The target is the DUF3572 domain-containing protein from Pseudomonadota.

Target sequence: MRDRDSNEDAEALALRALVWTLVEPDRAMRLLSVTGLEPHDLRARASDPTVLSAALGFLENHEPDLIACAESLGVKPEALVRAHAKLDQGEFEA

Starting binder, a nanobody numbered sequentially along the chain shown: DVQLVESGGGLVQPGGSLRLSCAASESIGEGELLAWYRQGPGEQRELVAVIMHEDITNYADSVKGRFTISRDNAKNMVYLLMSNLRPEDTAVYYCNRIFGTPWGQGTQVTVSS

Predicted starting complex, target first:
Amino acid sequence: MRDRDSNEDAEALALRALVWTLVEPDRAMRLLSVTGLEPHDLRARASDPTVLSAALGFLENHEPDLIACAESLGVKPEALVRAHAKLDQGEFEA
Amino acid sequence: DVQLVESGGGLVQPGGSLRLSCAASESIGEGELLAWYRQGPGEQRELVAVIMHEDITNYADSVKGRFTISRDNAKNMVYLLMSNLRPEDTAVYYCNRIFGTPWGQGTQVTVSS
Repeated sequence: MRDRDSNEDAEALALRALVWTLVEPDRAMRLLSVTGLEPHDLRARASDPTVLSAALGFLENHEPDLIACAESLGVKPEALVRAHAKLDQGEFEA
Repeated sequence: DVQLVESGGGLVQPGGSLRLSCAASESIGEGELLAWYRQGPGEQRELVAVIMHEDITNYADSVKGRFTISRDNAKNMVYLLMSNLRPEDTAVYYCNRIFGTPWGQGTQVTVSS
């Protein structure tokens, strides 16, 4: 239950980052355009590691958004990068 | 497909409070994102607050610290508690899933002295 560095910590941080991304409509539309995600993916699969990894990758590829997101969430940008790496490693598990 | 019905709006003085309610016609999964939006006179609809569960929420800057979104999954309800209301909060308020359609009729909130 109290595991350090678990995928649950990365998933929770990524989910907060996704929700931050969605609150501003132009940013949300850029997320969809850049990642190829569809609105259905965000409605039905927001907690899916592949959706969360895509959202973090979107932020990582635009540094001003990454920094703004990190500031809003009270974390360092490096925390978002680490979460992305963890979710990426688990993204291909069957 | 899921219908969402807003209620709880009304006329309130500046500084007052209101709680808006949103009733879903069927169960909405706990992993789905739900939101309140608003549209003021002559303005575009804007997102106000979003929730998956109590630990996963976010708010537009204009309402942070004054509004609280919550949900009760057992009752298929989403709520917006609005405190310290200002004339700028005057709008029709809508509840929906993120990127959801169609929109309900909304509930009018009017903040006037």

No binding was measured here: the structures and the effects described are all the output of a predictive model.

Round 1 makes three edits to the binder, L33I, V50L and I56L. In the parent sequence, Leu33 in CDR1 rests against the target's Ala46, while in CDR2 Val50 sits on Val19 and Ile56 on Leu15 and Arg16. The edited binder is disfavored by the calculation, and the parent sequence stands. Leu50 adds contact with Val23 and Leu56 keeps its neighbors, but Ile33 has only a light touch on Leu22 and Ala46. Moving the branch of the side chain may spoil the fit at position 33, though the three edits are not separated.

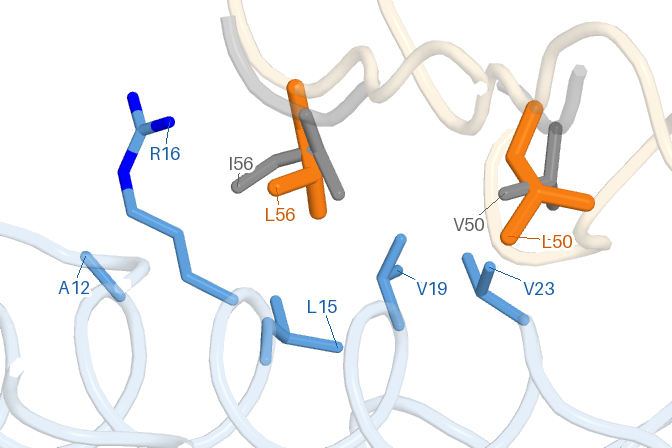
Close-up of V50L and I56L, with the old side chains in gray, the new ones in orange and the target's Ala12, Leu15, Arg16, Val19 and Val23 in blue. Dashes in these pictures mark polar contacts in a single prediction; the discussion ignores those that don't recur across predictions.

Round 2 combines G31A in CDR1 with D55L and Y59E in CDR2. All three original residues sit at the margin: Gly31 lightly meets the target's Arg43 and Ala46, Asp55 meets Arg16, and Tyr59 meets Val23. The modelled interaction gets much weaker, so the parent sequence is kept. Ala31 and Leu55 have no lasting contact with the target, and Glu59 still only grazes Val23. A negative charge beside that oily valine is a plausible cost, but the share of each edit is unknown.

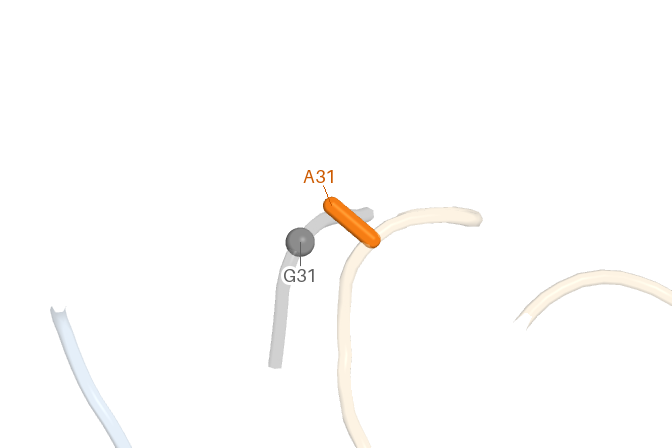
Close-up of G31A, where no target residue is close enough to be drawn.

Round 3 turns to CDR3 with I98Y and F99L. Ile98 only brushes the target's Arg43. Phe99 is buried against Leu22, Pro39 and Leu42, and its backbone hydrogen-bonds to Arg43. This pair outperforms its parent in silico and becomes the new parent sequence. Tyr98 now lies on Leu22 and Leu42, and its side chain hydrogen-bonds to the backbone of Leu22. Leu99 keeps Pro39 and the backbone bond to Arg43, and Val50 gains contact with Val23. Tyrosine probably suits this spot because it offers both an aromatic face and a polar group; the edits were made together, so the credit is shared.

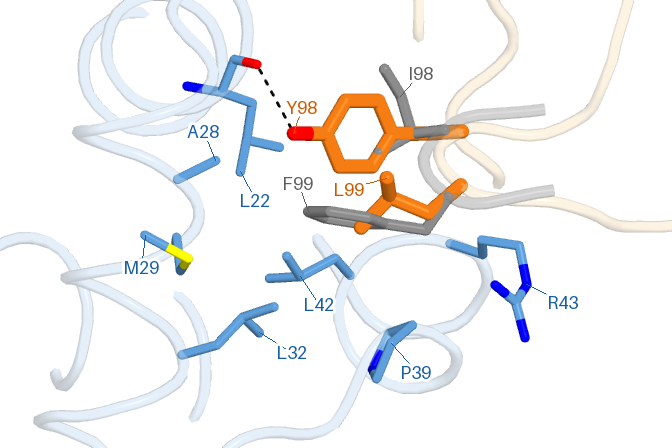
Close-up of I98Y and F99L with the target's Leu22, Ala28, Met29, Leu32, Pro39, Leu42 and Arg43.

Round 4 pairs G31D with I56T. Gly31 is still a marginal neighbor of Arg43 and Ala46, and Ile56 now covers the target's Leu15, Arg16 and Val19. By the model, the result is far less likely to bind, and the parent sequence is retained. Yet Thr56 keeps all three of its neighbors, and Asp31 sits lightly by Arg43 and Ser47, where its charge might be expected to help. The contacts do not explain the loss.

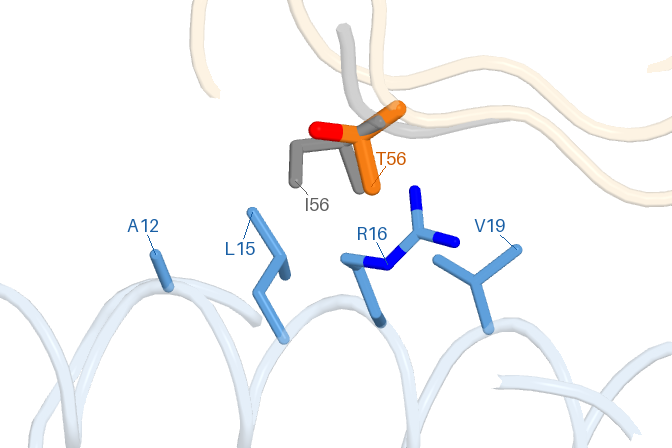
Close-up of I56T with the target's Ala12, Leu15, Arg16 and Val19.

Round 5 edits CDR3 with R97L and L99I. Arg97 lies along the target's Arg43 despite their like charges; Leu99 rests on Pro39 and hydrogen-bonds through its backbone to Arg43. The double edit is strongly disfavored by the calculation and is not carried forward. Both new residues reproduce the old contacts, so nothing visible accounts for the drop. Removing the like-charged arginine, at least in this company, brings no predicted benefit.

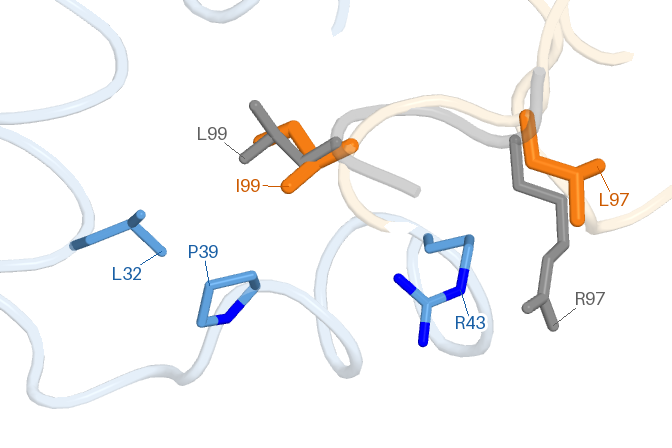
Close-up of R97L and L99I with the target's Leu32, Pro39 and Arg43.

Round 6 joins G31I to Y98I. Gly31 has its slight contact with Arg43 and Ala46, while Tyr98 covers the target's Leu22 and Leu42 and bonds to the backbone of Leu22. The edited binder is predicted to bind much more weakly, leaving the parent sequence in place. Ile98 holds Leu22 and reaches Arg43, with a backbone hydrogen bond there, and the binder's Glu32 gains hydrogen bonds to Ser47. What disappears is the tyrosine's side-chain bond, which isoleucine cannot make; that may matter, although Ile31 could also be at fault.

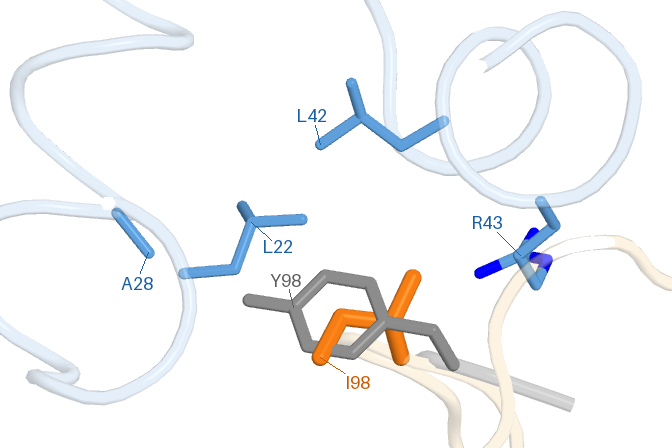
Close-up of Y98I with the target's Leu22, Ala28, Leu42 and Arg43.

Round 7 trims CDR2 with M52A, I56T and T57A. Met52 sits on the target's Leu15, Ile56 on Leu15, Arg16 and Val19, and Thr57 grazes Val19. The trimmed loop is favored by the calculation, and this binder becomes the parent sequence. Ala52 still reaches Leu15, Thr56 keeps Leu15 and Arg16 but gives up Val19, and Ala57 continues to graze Val19. Leu33 also picks up contact with Leu42. Smaller side chains seem to be enough here, but which of the three helps cannot be told.

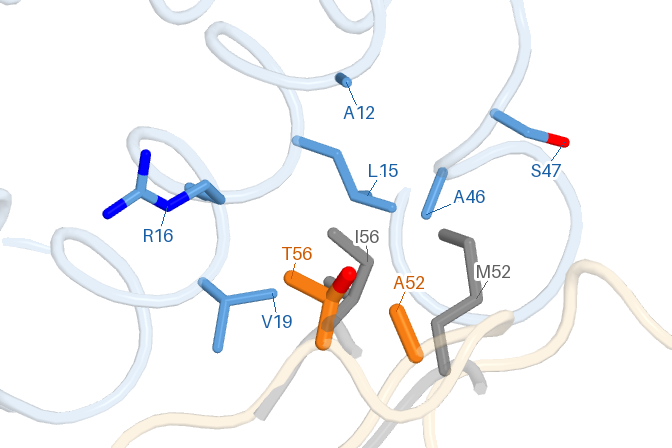
Close-up of M52A and I56T with the target's Ala12, Leu15, Arg16, Val19, Ala46 and Ser47.

Round 8 tries T56V together with Y98E. Thr56 lies on the target's Leu15 and Arg16; Tyr98 holds Leu22 and Leu42 and bonds to the backbone of Leu22. In silico the pair underperforms by a wide margin, so the parent sequence remains. The whole binder shifts on the target: Val56 now meets Ser47, and Glu98 keeps Leu22 but loses Leu42 and the side-chain bond. A charged, non-aromatic side chain is likely a poor substitute among these leucines, though Val56 may contribute.

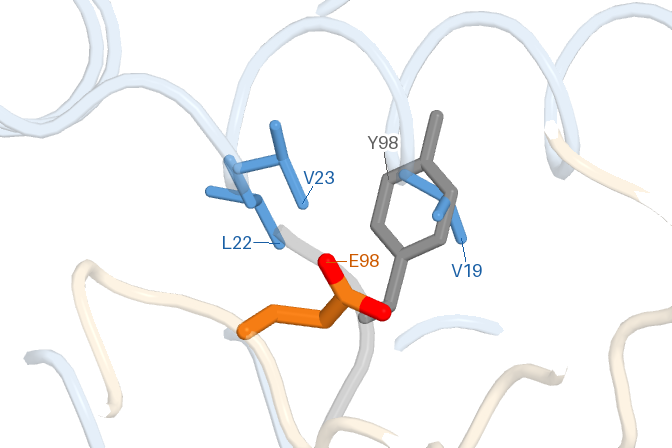
Close-up of Y98E, the old binder laid onto the new pose, with the target's Val19, Leu22 and Val23.

Round 9 makes E32Y in CDR1 and E54N in CDR2. Glu32 lightly touches the target's Arg43, and Glu54 has no lasting contact. The edited binder is less likely to bind, by the model, and the parent sequence is kept. Tyr32 lies broadly over Arg43 and Ala44, and Asn54 just reaches Leu15. Elsewhere, Leu33 lets go of Leu42 and Thr56 of Leu15. The new surface contact may be bought at the expense of these oily ones.

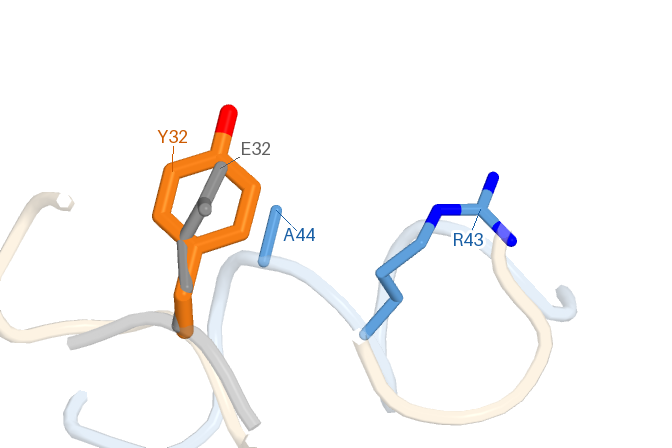
Close-up of E32Y with the target's Arg43 and Ala44.

Round 10 enlarges three positions with L33W, N58R and L99F. Leu33 rests on the target's Leu42 and Ala46 and shares a backbone-to-backbone hydrogen bond with Arg43; Asn58 sits among Val19, Trp20 and Val23; Leu99 has Pro39 and its backbone bond to Arg43. The modelled interaction weakens greatly, and the parent sequence stays. The model no longer settles on a reliable placement, so the new contacts cannot be read. Too much bulk in a close-fitting surface is one possible reason.

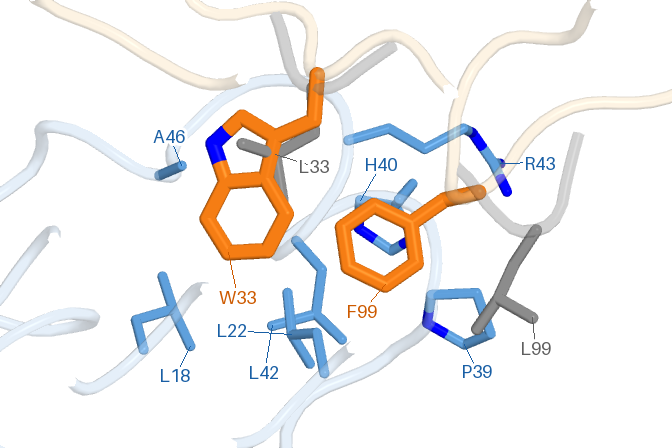
Close-up of L33W and L99F, the variant laid onto the earlier design's pose, with the target's Leu18, Leu22, Pro39, His40, Leu42, Arg43 and Ala46.

Round 11 repeats E32Y and E54N and adds N58A. The two glutamates start as before, one near Arg43 and one free, and Asn58 touches the target's Val19, Trp20 and Val23. The calculation sees practically no difference from the parent sequence, which is kept. Tyr32 covers Arg43 and Ala44, Asn54 grazes Leu15, and Ala58 keeps Val19 and Val23 but not Trp20. Compared with round 9, the only change is N58A, so in that setting alanine appears harmless and perhaps mildly helpful.

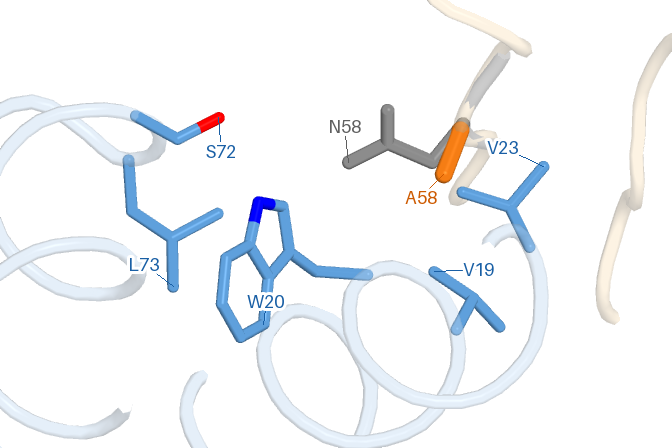
Close-up of N58A with the target's Val19, Trp20, Val23, Ser72 and Leu73.

Round 12 combines Y59W, Y98R and G100D. Tyr59 grazes the target's Val23, Tyr98 holds Leu22 and Leu42 with its bond to the backbone of Leu22, and Gly100 lightly meets Arg43. This binder is predicted to bind far more weakly, and the parent sequence is unchanged. No dependable placement emerges, so its contacts cannot be described. Arg98 would bring positive charge to an oily patch near the target's own Arg43, a reasonable suspect among three edits.

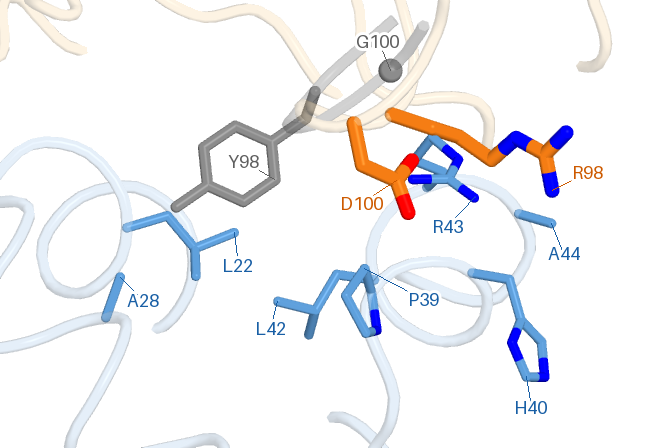
Close-up of Y98R and G100D, the variant laid onto the earlier design's pose, with the target's Leu22, Ala28, Pro39, His40, Leu42, Arg43 and Ala44.

Round 13 sets E32Y beside D55G. Glu32 barely meets the target's Arg43, and Asp55 has no steady partner. The prediction hardly moves, so the parent sequence carries on. Tyr32 covers Arg43 and Ala44, Gly31 gains a backbone-to-backbone hydrogen bond with Ala46, and Leu33 loses Leu42; Gly55 stays free of the target. Gains and losses may roughly cancel.

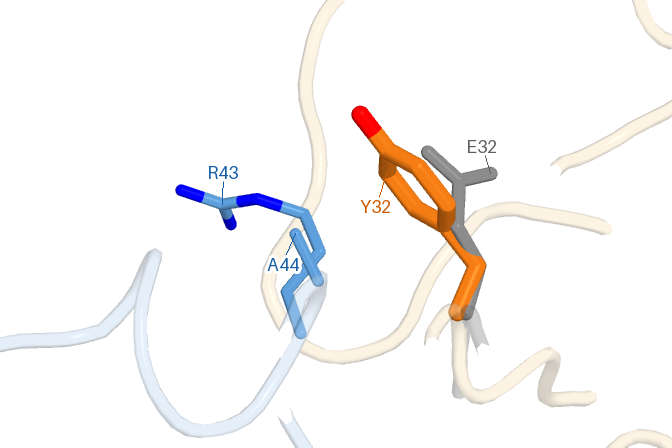
Close-up of E32Y with the target's Arg43 and Ala44.

Round 14 edits neighbors in CDR2, A52P and H53Y. Ala52 sits on the target's Leu15, and His53 on Leu15 and Ser47. The pair is disfavored by the calculation, and the parent sequence holds. This happens even though Pro52 adds Val19 and Tyr53 adds a hydrogen bond to Ser47. Proline stiffens the backbone, which might cost more than the added contacts return, but the contacts themselves do not show it.

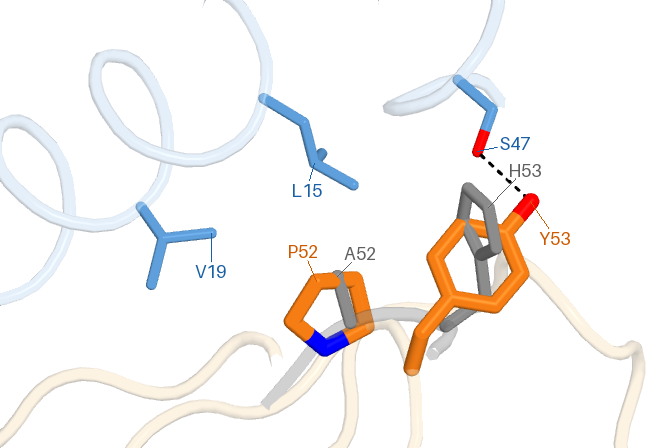
Close-up of A52P and H53Y with the target's Leu15, Val19 and Ser47.

Round 15 places two large aromatics in CDR2, T56Y and N58W. Thr56 touches the target's Leu15 and Arg16, and Asn58 touches Val19, Trp20 and Val23. By the model, binding becomes much less likely, and the parent sequence is retained. Tyr56 adds Val19, but Trp58 loses Trp20, and Leu33 comes away from Leu42. The extra bulk may be prying neighboring contacts apart.

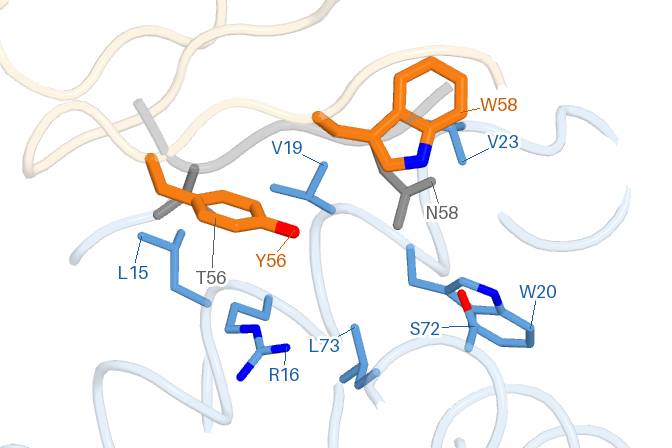
Close-up of T56Y and N58W with the target's Leu15, Arg16, Val19, Trp20, Val23, Ser72 and Leu73.

Round 16 shrinks two CDR2 side chains with H53N and N58A. His53 lies on the target's Leu15 and Ser47; Asn58 is set among Val19, Trp20 and Val23. The computed effect is close to nil, and the parent sequence remains. Asn53 only skims Leu15, and Ala58 keeps Val19 and Val23, while Tyr98 gains a backbone hydrogen bond to Arg43. That gain may offset the thinner contacts.

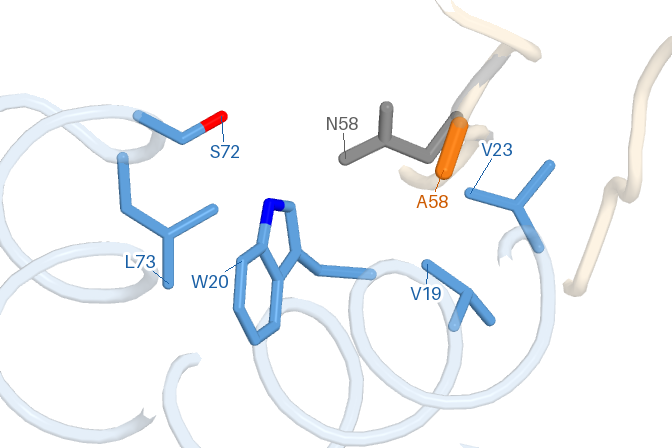
Close-up of N58A with the target's Val19, Trp20, Val23, Ser72 and Leu73.

Round 17 tests L33I, N58L and L99F. Leu33 holds the target's Leu42 and Ala46 plus the backbone bond with Arg43, Asn58 meets Val19, Trp20 and Val23, and Leu99 rests on Pro39 with its backbone bonded to Arg43. The trio greatly underperforms in silico and is set aside. Phe99 spreads over Met29, Leu32, Pro39 and Leu42, but its backbone bond is gone, as is Leu33's, and Tyr98 moves off Leu42. More oily contact apparently does not make up for this rearrangement.

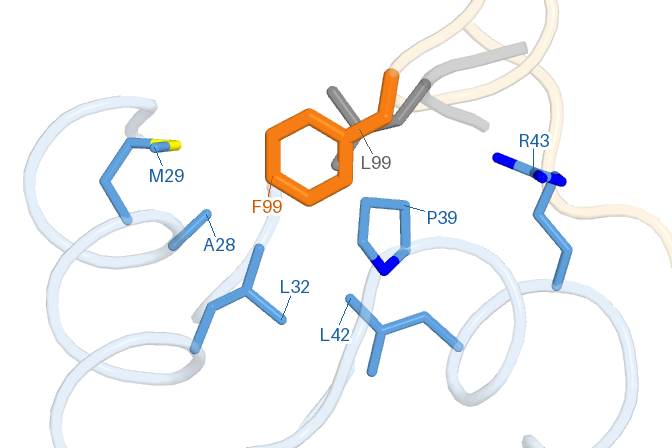
Close-up of L99F with the target's Ala28, Met29, Leu32, Pro39, Leu42 and Arg43.

Round 18 changes CDR3 with Y98M and G100P. Tyr98 covers the target's Leu22 and Leu42 and bonds to the backbone of Leu22; Gly100 lightly meets Arg43. The double edit is heavily disfavored by the calculation, and the parent sequence stays. The model finds no placement it can trust. Methionine is oily but lacks tyrosine's ring and hydroxyl, and proline restricts the backbone; either could be responsible.

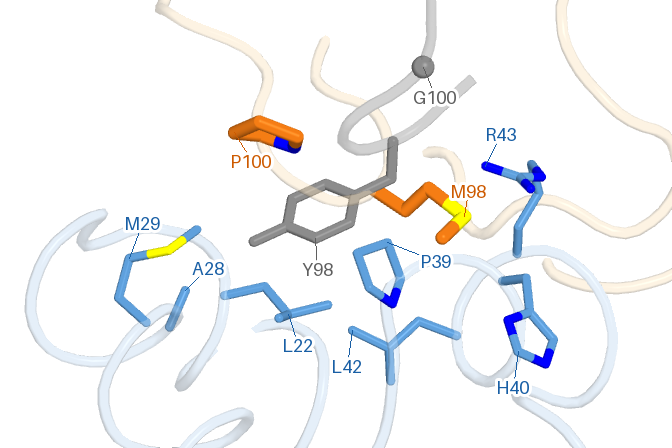
Close-up of Y98M and G100P with the target's Leu22, Ala28, Met29, Pro39, His40, Leu42 and Arg43.

The best design is therefore the binder from round 7, carrying I98Y, F99L, M52A, I56T and T57A. It is predicted to bind more tightly than the starting one.

Final binder sequence: DVQLVESGGGLVQPGGSLRLSCAASESIGEGELLAWYRQGPGEQRELVAVIAHEDTANYADSVKGRFTISRDNAKNMVYLLMSNLRPEDTAVYYCNRYLGTPWGQGTQVTVSS

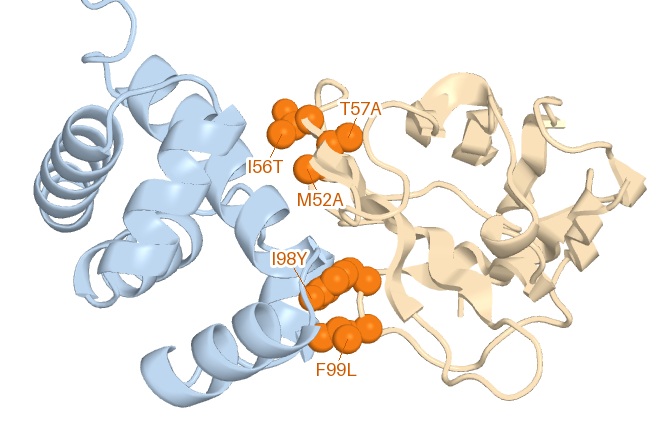
The whole final complex, with the target in pale blue, the binder in pale orange and the side chains that differ from the start as orange spheres.

What this target wants, according to the predictions, is a close-fitting, mostly oily surface with a few well-placed polar contacts. In CDR3, tyrosine is favored at 98, against the target's Leu22 and Leu42; isoleucine, glutamate, arginine and methionine there all came with large predicted losses, though always alongside another edit. Leucine is favored at 99, by Pro39 and Arg43, over isoleucine or a return to phenylalanine, with the same caution. Arg97 is best kept, since its one replacement did badly in company.

In CDR1, Leu33 suits the spot by Leu42 and Ala46, and sets containing isoleucine or tryptophan there fare worse. Gly31 is also best left alone, as every set that changes it loses heavily. Position 32 is more forgiving: tyrosine can replace glutamate with little predicted change in some combinations.

In CDR2, the predictions favor modest side chains: Val50 against Val19 and Val23, alanine at 52 and threonine at 56 by Leu15, and asparagine or alanine at 58 near Val19 and Val23. Large or charged residues at 58 appear only in sets that do much worse, as does tyrosine at 56. Framework Leu47, on Val23, was never edited, so its importance is untested.

The things to avoid are charge at 98, added bulk at 33 and 58, and proline at 52 or 100, each still a suspicion because the edits came in groups. Added contacts alone are a poor guide: several sets gain them and are still predicted to bind more weakly.